# Side-chain replacements in a minibinder against a lipocalin-like domain

An arginine on one strand of the target, a bacterial lipocalin-like domain-containing protein, lay beneath side chains from both helices of a 64-residue minibinder. Around it stretched a mostly polar surface of strands and loops. All structures and binding outcomes described here came from computation, and none was measured experimentally.

Target sequence: MKRLIFVITLAATIALAIPGRQASAQKADPLNGTWHLNLDKSKFRSGPVPKSQTRTYEVSADSVKQSIDGVDSQGKPVRSRFTAKYDGKDYPVTGNPDADTIAVTRTGPYSGRSTLKKDGKVVQQTIRTVSKDGKTLTLANRGTNSKGAKIDQDLVFDKQ

Starting binder: QSSSSSSEKREQLDFMMEMFQEMANDLDNDDGDDGDDDDDKRELFDEMQDYLFEQMAELEESSS

Co-folded model of the target and the binder:
């Protein structure tokens, strides 16, 4: 606890001293491409464990298009899609029984955060990171799905 | 007395998110000993992650 408080205090001081932080996403955004869920490296502290998941991202300077294809924990096919601007506003999500909108924010060249809602109520938040070598995508998810089950997981994806 | 607005809190959160990315990279690229220092770094990483989720939740509440 004391170490975390010290780190937070230092980070807040640095953030206030650095004017004009902006993410650049021209050309080769490291999120672009196709990613396969690595179940062995992932941690599912609570919530359902999918049998498989593939994510495809198409990133432009101000927006992202995401596709998810896979098989859920019950063996049912999953096909989910969205297109959203990086402006923190809600955009439609299709094919997700637990959410109807997503808001995305790019926090750096390799990082972002997002919020899923259903009927205006926050159901999941995500911290996204891509490794500097561009080969690993990590999603930390926290929330509650539409069936009331707690979600607490770290998903690790390998670049195709 | 410094004032904290929702805009400043959002910028601080986003900067801490970028720091969090650097912490993750350091865990992957550490070529030093595999002793207690790595366990301490992992614990700090996890505590920062929990803190970030708390701040994200607070930001959503204050945006109403």
């Amino acid at each position: 606890m004391k170490r975390l408080i010290f780190v937070i205090t230092l980070a807040a001081t640095i953030a206030l001293a650095i004017p004009g932080r902006q993410a650049s996403a021209q050309k080769a955004d490291p999120l672009n491409g196709t990613w396969h869920l690595n179940l062995d490296k992932s941690k599912f502290r609570s919530g359902p464990v999918p049998k498989s998941q593939t994510r495809t991202y198409e990133v432009s300077a101000d927006s992202v298009k995401q596709s998810i294809d896979g098989v859920d924990s019950q063996g049912k096919p999953v096909r989910s899609r969205f297109t959203a601007k990086y402006d923190g506003k809600d955009y439609p999500v299709t094919g997700n029984p637990d959410a109807d909108t997503i808001a995305v924010t790019r926090t750096g060249p390799y990082s972002g955060r997002s919020t899923l809602k259903k009927d205006g109520k926050v159901v999941q938040q995500t911290i996204r990171t891509v490794s500097k070598d561009g080969k690993t995508l990590t999603l930390a998810n926290r929330g509650t799905n539409s069936k009331g089950a707690k979600i607490d997981q770290d998903l690790v994806f390998d670049k195709q | 007395q410094s004032s904290s607005s929702s805009s400043e809190k959002r910028e601080q959160l986003d900067f801490m998110m970028e720091m969090f990315q650097e912490m993750a990279n350091d865990l992957d690229n550490d070529d030093g000993d595999d002793g207690d220092d790595d366990d301490d770094k992992r614990e700090l990483f996890d505590e920062m992650q929990d803190y970030l989720f708390e701040q994200m939740a607070e930001l959503e509440e204050s945006s109403s």

Each variant was made from, and compared with, the working design, meaning the best one up to that point.

## F53E

Phe53, in the binder's second helix, lay across target Gln125, Thr126, Ile127, Ala140 and Arg142. With glutamate there, predicted binding was much weaker, and no reliable pose emerged. Despite the nearby arginine, this patch probably needed a broad nonpolar cover that a carboxylate could not supply.

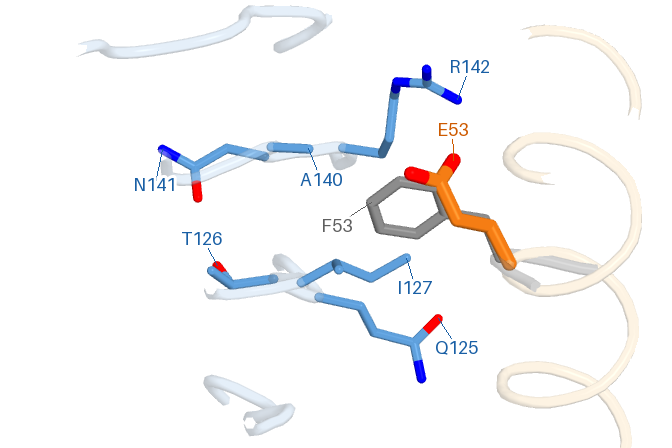
F53E laid onto the earlier pose, with the old side chain in gray, the new one in orange and target residues, including Ile127, Ala140 and Arg142, in blue. Dashes in these pictures mark polar contacts in a single prediction; the description keeps to bonds found in a majority of the models.

## F20W+E60L

Phe20, in the binder's first helix, rested against target Ile127 and Thr129. Glu60, in the second, hydrogen-bonded to target Thr115, formed a salt bridge with Lys117 and touched Val122. The variant was far less likely to bind, by the model, and could not be placed with confidence. Tryptophan may have been too bulky, and leucine could make neither polar bond, but the effects were not separable.

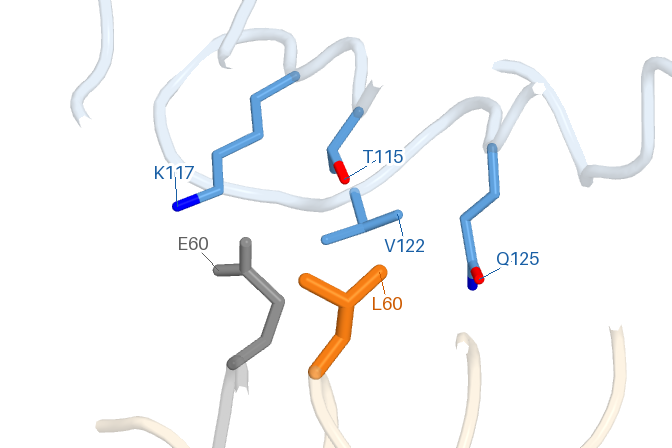
E60L beside target Thr115, Lys117, Val122 and Gln125.

## Q12L+E22I

In the first helix, binder Gln12 had no persistent target contact, while Glu22 formed a salt bridge with target Lys132. Predicted binding was weaker. Neither new side chain engaged the target consistently, the pose shifted, and binder Phe15 lost contact with target Ile18. Trading a salt bridge for exposed nonpolar surface was a plausible cost, although neither replacement was tested alone.

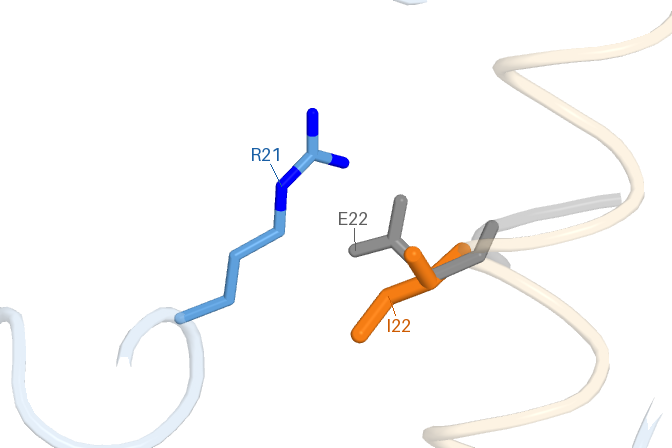
E22I near target Arg21, with the old binder laid onto the new pose.

## E47Q

Binder Glu47, in the second helix, made no lasting contact with the target. Replacing it with glutamine left predicted binding about the same, and the working design was retained. Glutamine also stayed free of the target, suggesting that the charge mattered little. Binder Phe15 again lost its contact with target Ile18, without apparent penalty.

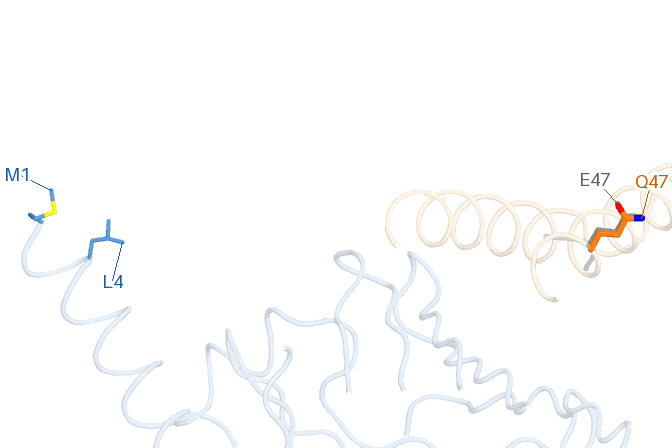
E47Q with target Met1 and Leu4.

## N25D+Q49K

Binder Asn25, in the first helix, only grazed the target loop residues Ser131 and Lys132, and Gln49, in the second, hydrogen-bonded to target Arg142. By the model, this variant was more likely to bind, and it became the working design.

Asp25 lay against target Lys132 and hydrogen-bonded to its backbone. Lys49 formed a salt bridge with target Asp154, though it also approached the like charges of Arg45 and Arg142. The new polar bonds may have outweighed that repulsion and a lost contact between binder Phe53 and target Thr126. Neither replacement could be credited individually.

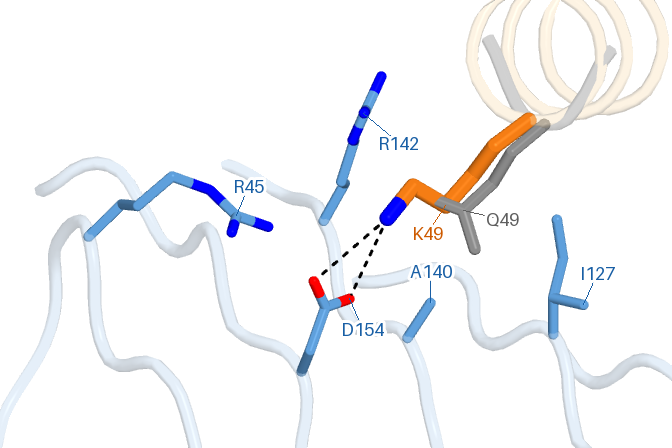
Q49K among target Arg45, Arg142 and Asp154.

## F15A+F20M

Binder Phe15, in the first helix, now just brushed target Ala15, while Phe20 still covered target Ile127 and Thr129. Predicted binding became much weaker. Neither Ala15 nor Met20 of the binder held a steady contact, and binder Arg10 came close to the like charge of target Arg113. Losing the ring at position 20 seemed the likelier cause, given how little Phe15 had touched, but the pair left this uncertain.

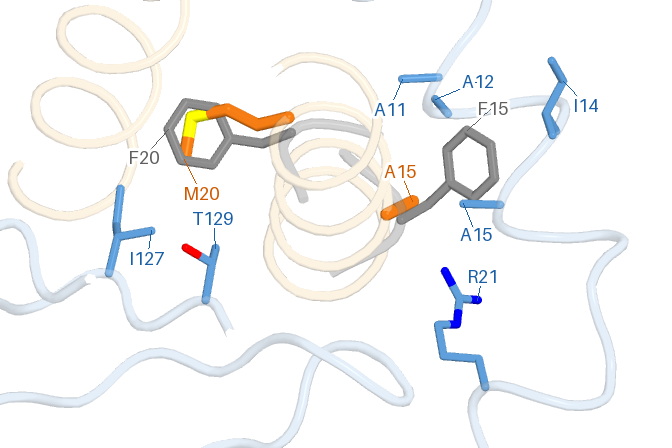
F15A+F20M with target residues including Ala11, Ala15, Ile127 and Thr129.

## L13D

Leu13, in the binder's first helix, leaned against target Arg113. Aspartate made the binder far less likely to bind, by the model, and no dependable pose was found. An opposite charge was evidently not enough. Arginine also offers a hydrocarbon stem and a flat face, which leucine probably covered better than a short, charged side chain could.

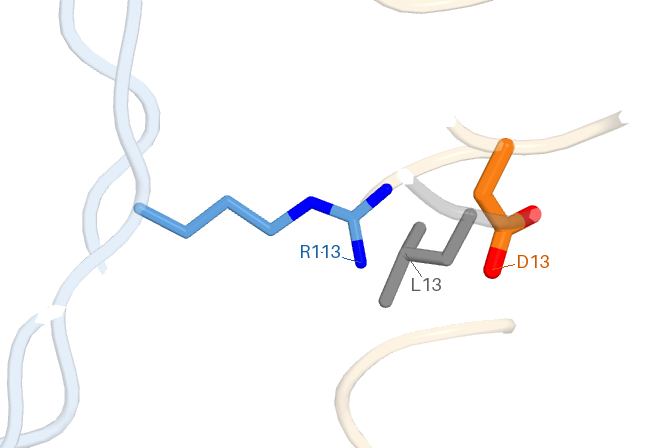
L13D next to target Arg113.

## R10Q+E60N

Binder Arg10, in the first helix, had only glancing contact with target Arg113, whereas Glu60 bonded to target Thr115 and Lys117 and touched Val122. The pair of replacements gave weaker predicted binding. Gln10 remained marginal, and Asn60 kept only the Val122 contact. The lost hydrogen bond and salt bridge offered the simplest explanation, since asparagine is shorter and uncharged, though R10Q may have contributed.

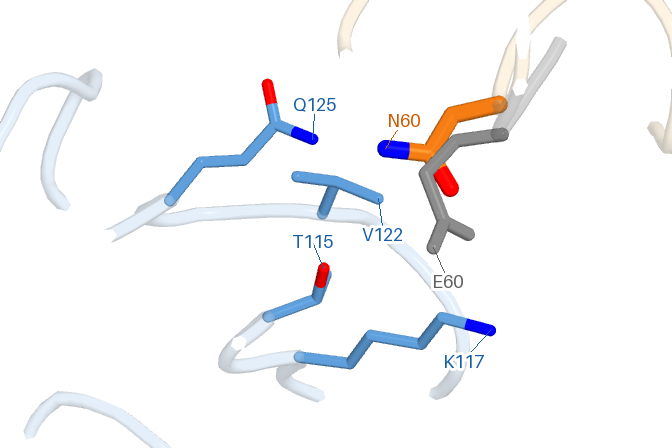
E60N beside target Thr115, Lys117 and Val122.

## L13M

Binder Leu13, still lying against target Arg113, was replaced with methionine. The model rated this variant less likely to bind. Met13 kept the contact, while binder Glu18 gained a hydrogen bond to target Ser111, binder Phe53 regained target Thr126, and binder Arg10 approached target Arg113. These mixed changes did not clearly explain the result; leucine's branched, less flexible shape may simply have fitted better.

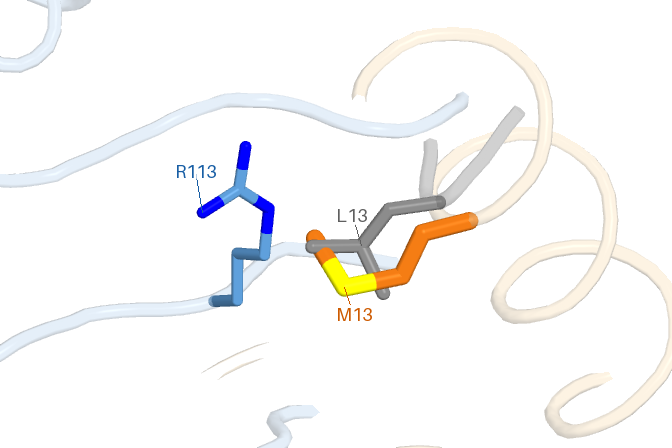
L13M next to target Arg113.

## E18M

Glu18, in the binder's first helix, touched target Thr107 and Gly108. Predicted binding was essentially unchanged with methionine, which was not carried forward. Met18 only skimmed target Thr107, and binder Phe53 regained its contact with target Thr126. Position 18 appeared peripheral, with little need for its negative charge.

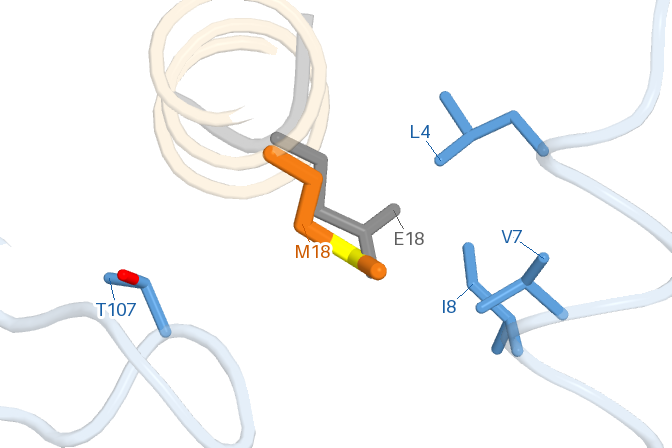
E18M with target Leu4, Val7, Ile8 and Thr107, the old binder laid onto the new pose.

## M17N

Binder Met17 reached from the first helix to target Thr107, Gly112, Arg113 and Ile127. With asparagine, predicted binding was much weaker. Asn17 still touched Thr107 and hydrogen-bonded to Arg113, but no longer met Gly112 or Ile127, and binder Arg10 moved near target Arg113. A hydrogen bond apparently could not make up for removing nonpolar bulk from the middle of the interface.

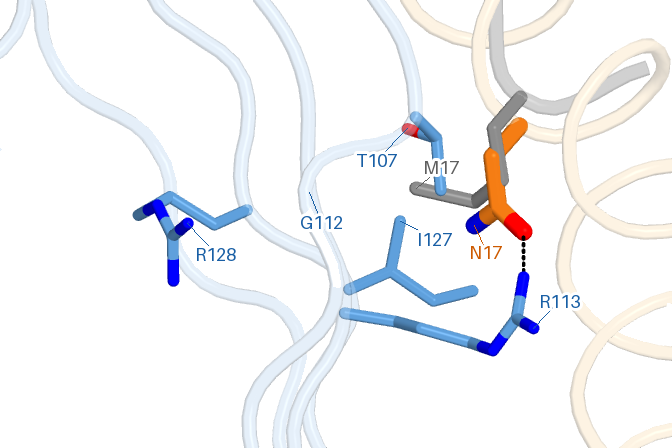
M17N among target Thr107, Gly112, Arg113 and Ile127.

## Q12A

Binder Gln12 made only fleeting contact with target Ala12. The alanine variant was about as likely to bind, by the model, and the working design stayed in place. The shortened side chain had no consistent partner, suggesting that position 12 contributed little. Binder Arg10 approached target Arg113 here too, so that proximity alone was unlikely to explain the earlier losses.

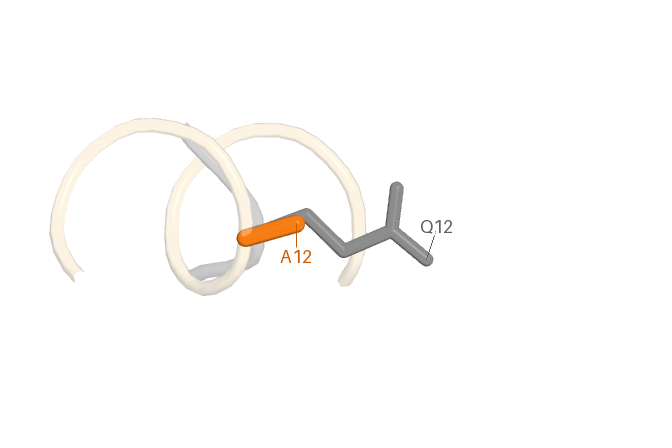
Q12A with the old binder laid onto the new pose and no target residue close enough to be drawn.

## D14N

Asp14, in the binder's first helix, sat against target Thr107 and formed a salt bridge with Arg113. Its neutral counterpart, asparagine, gave much weaker predicted binding and no trustworthy pose. Because the two side chains are nearly the same size and shape, the result pointed to the negative charge as an anchor on this arginine.

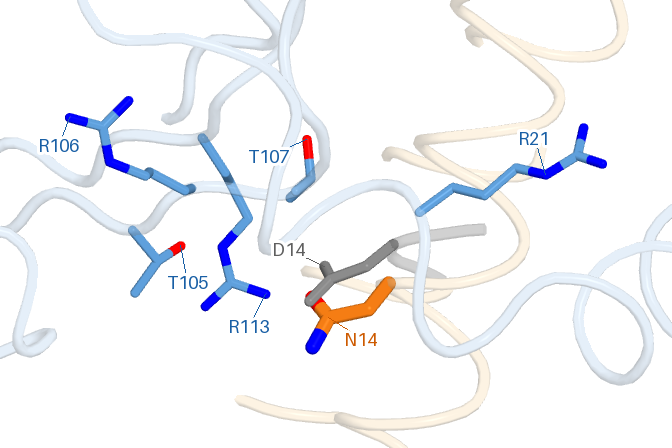
D14N with target residues including Thr105, Thr107 and Arg113.

## D28R

Binder Asp28, in the first helix, scarcely reached target Ser131. Arginine gave stronger predicted binding and was adopted into the working design. Arg28 lay along target Ser131 and Thr136, and binder Phe53 regained target Thr126, while binder Arg10 sat near target Arg113. No new salt bridge appeared, so the benefit probably came from the longer side chain covering the edge of the site, perhaps helped by reducing the binder's negative charge.

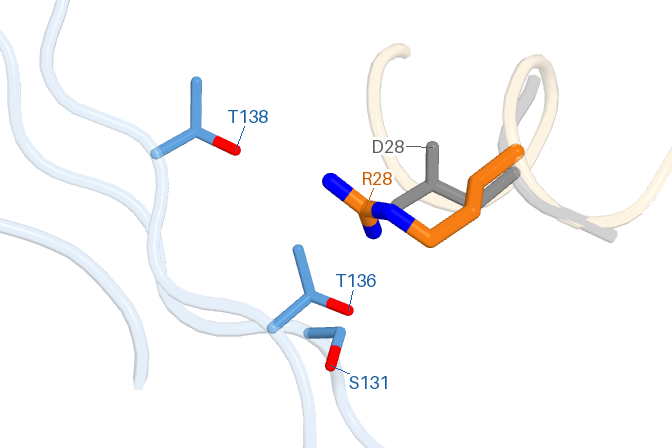
D28R beside target Ser131, Thr136 and Thr138.

## L44I

Leu44, in the binder's second helix, touched Arg3 and Val7 near the target's N-terminus. Isoleucine made no appreciable difference to predicted binding and was not kept. Ile44 had no stable target contact, which suggested that these interactions outside the main site were dispensable.

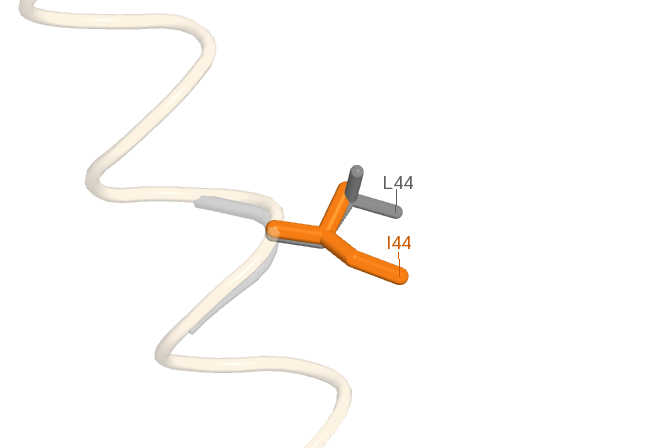
L44I with the old binder laid onto the new pose and no target residue near enough to be drawn.

## E18K+K49Y

Binder Glu18 touched target Gly108, and binder Lys49 paired with target Asp154 while lying near Arg45. The double variant was far less likely to bind, by the model, and its placement was unresolved. Tyrosine could not preserve the salt bridge, and lysine at position 18 added positive charge in the vicinity of target Arg113. The earlier tolerance of methionine at 18 did not establish tolerance of a charge reversal, so either replacement could have been responsible.

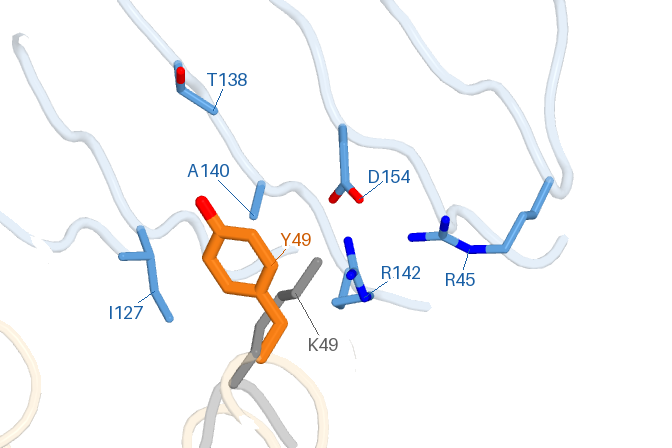
K49Y among target Arg45, Ala140, Arg142 and Asp154.

## F20V

Binder Phe20, which covered target Ile127 and Thr129, was this time replaced alone. Predicted binding was much weaker with valine, which made no sustained target contact. Binder Met17 also lost target Arg113, and binder Asp50 lost its salt bridge to target Arg142. Nonpolar character alone seemed insufficient: consistent with the tryptophan and methionine double variants, phenylalanine's size and shape probably helped seat both helices.

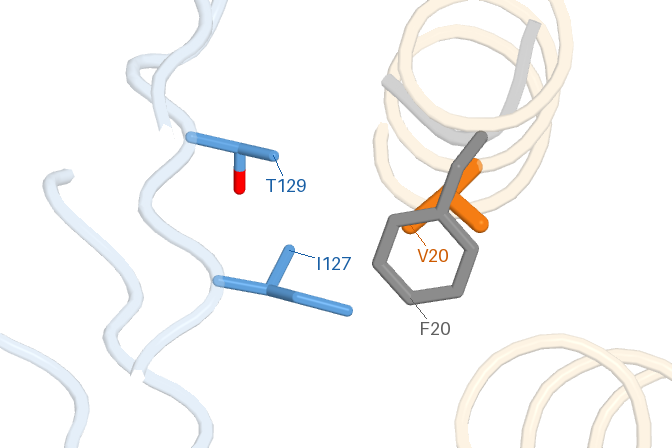
F20V beside target Ile127 and Thr129.

## M17I

Binder Met17, in contact with target Thr107, Gly112, Arg113 and Ile127, was replaced with isoleucine. The result was more likely to bind, by the model, and became the working design. Ile17 touched only Thr107 and Arg113, and binder Phe20 lost target Thr129, so the contacts did not account for the gain. Isoleucine may have supplied a more rigid nonpolar surface. Asparagine had lost the same Gly112 and Ile127 contacts, suggesting that hydrophobicity mattered more than reach.

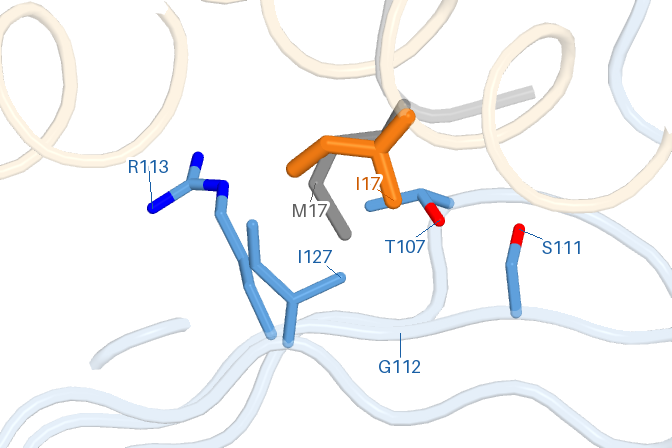
M17I among target Thr107, Gly112, Arg113 and Ile127.

## E47P

Binder Glu47 still had no regular partner on the target. Proline weakened predicted binding. It too made no steady contact, and the only addition was between binder Gln21 and target Ser111. Since glutamine had been tolerated, the likely cause lay in the backbone: proline lacks an amide hydrogen and may have distorted the second helix.

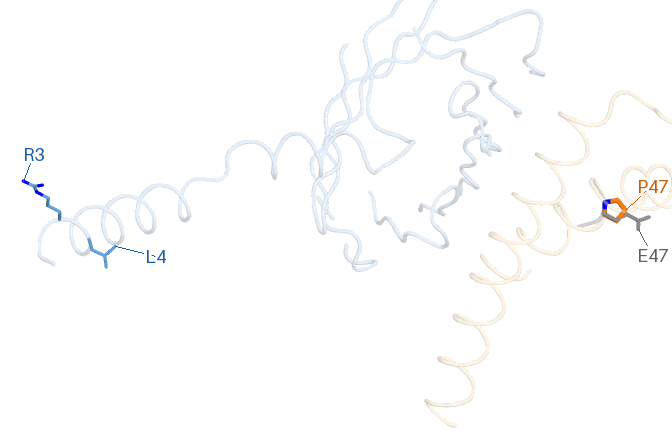
E47P with target Arg3 and Leu4.

## The final design

The best design overall carried M17I+N25D+D28R+Q49K. Its predicted binding was much stronger than that of the starting binder, and its interface was modelled with confidence.

Final binder: QSSSSSSEKREQLDFMIEMFQEMADDLRNDDGDDGDDDDDKRELFDEMKDYLFEQMAELEESSS

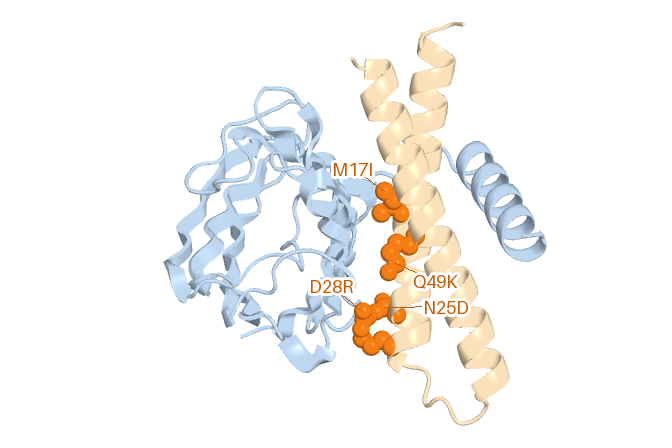
The final complex, with the target in pale blue, the binder in pale orange and side chains that differ from the start as orange spheres.

## What the target wants from a binder

The predictions favored mixed chemistry around target Arg113: an acid at binder position 14, flanked by branched nonpolar side chains, leucine at 13 and isoleucine at 17. Around target Ile127 they favored phenylalanine at binder positions 20 and 53. Binder Leu52 and Met56 also covered this patch, although neither was varied.

At the rim, the favored design used polar side chains. Binder Arg28 reached target Ser131 and Thr136. Binder Asp25 met the target Lys132 backbone and binder Lys49 met target Asp154, with support only as a pair. Binder Glu60 bonded to target Thr115 and Lys117, though it was replaced only in double variants. The untested binder residues Gln21 and Asp50 engaged the target Val130 backbone and Arg142, respectively.

Binder positions 12, 18, 44 and 47 each accepted a mild replacement without predicted gain. The predictions argued against polar side chains at 13, 17 or 53, neutralizing Asp14, shrinking Phe20, and putting proline within the second helix, even at a position that did not touch the target.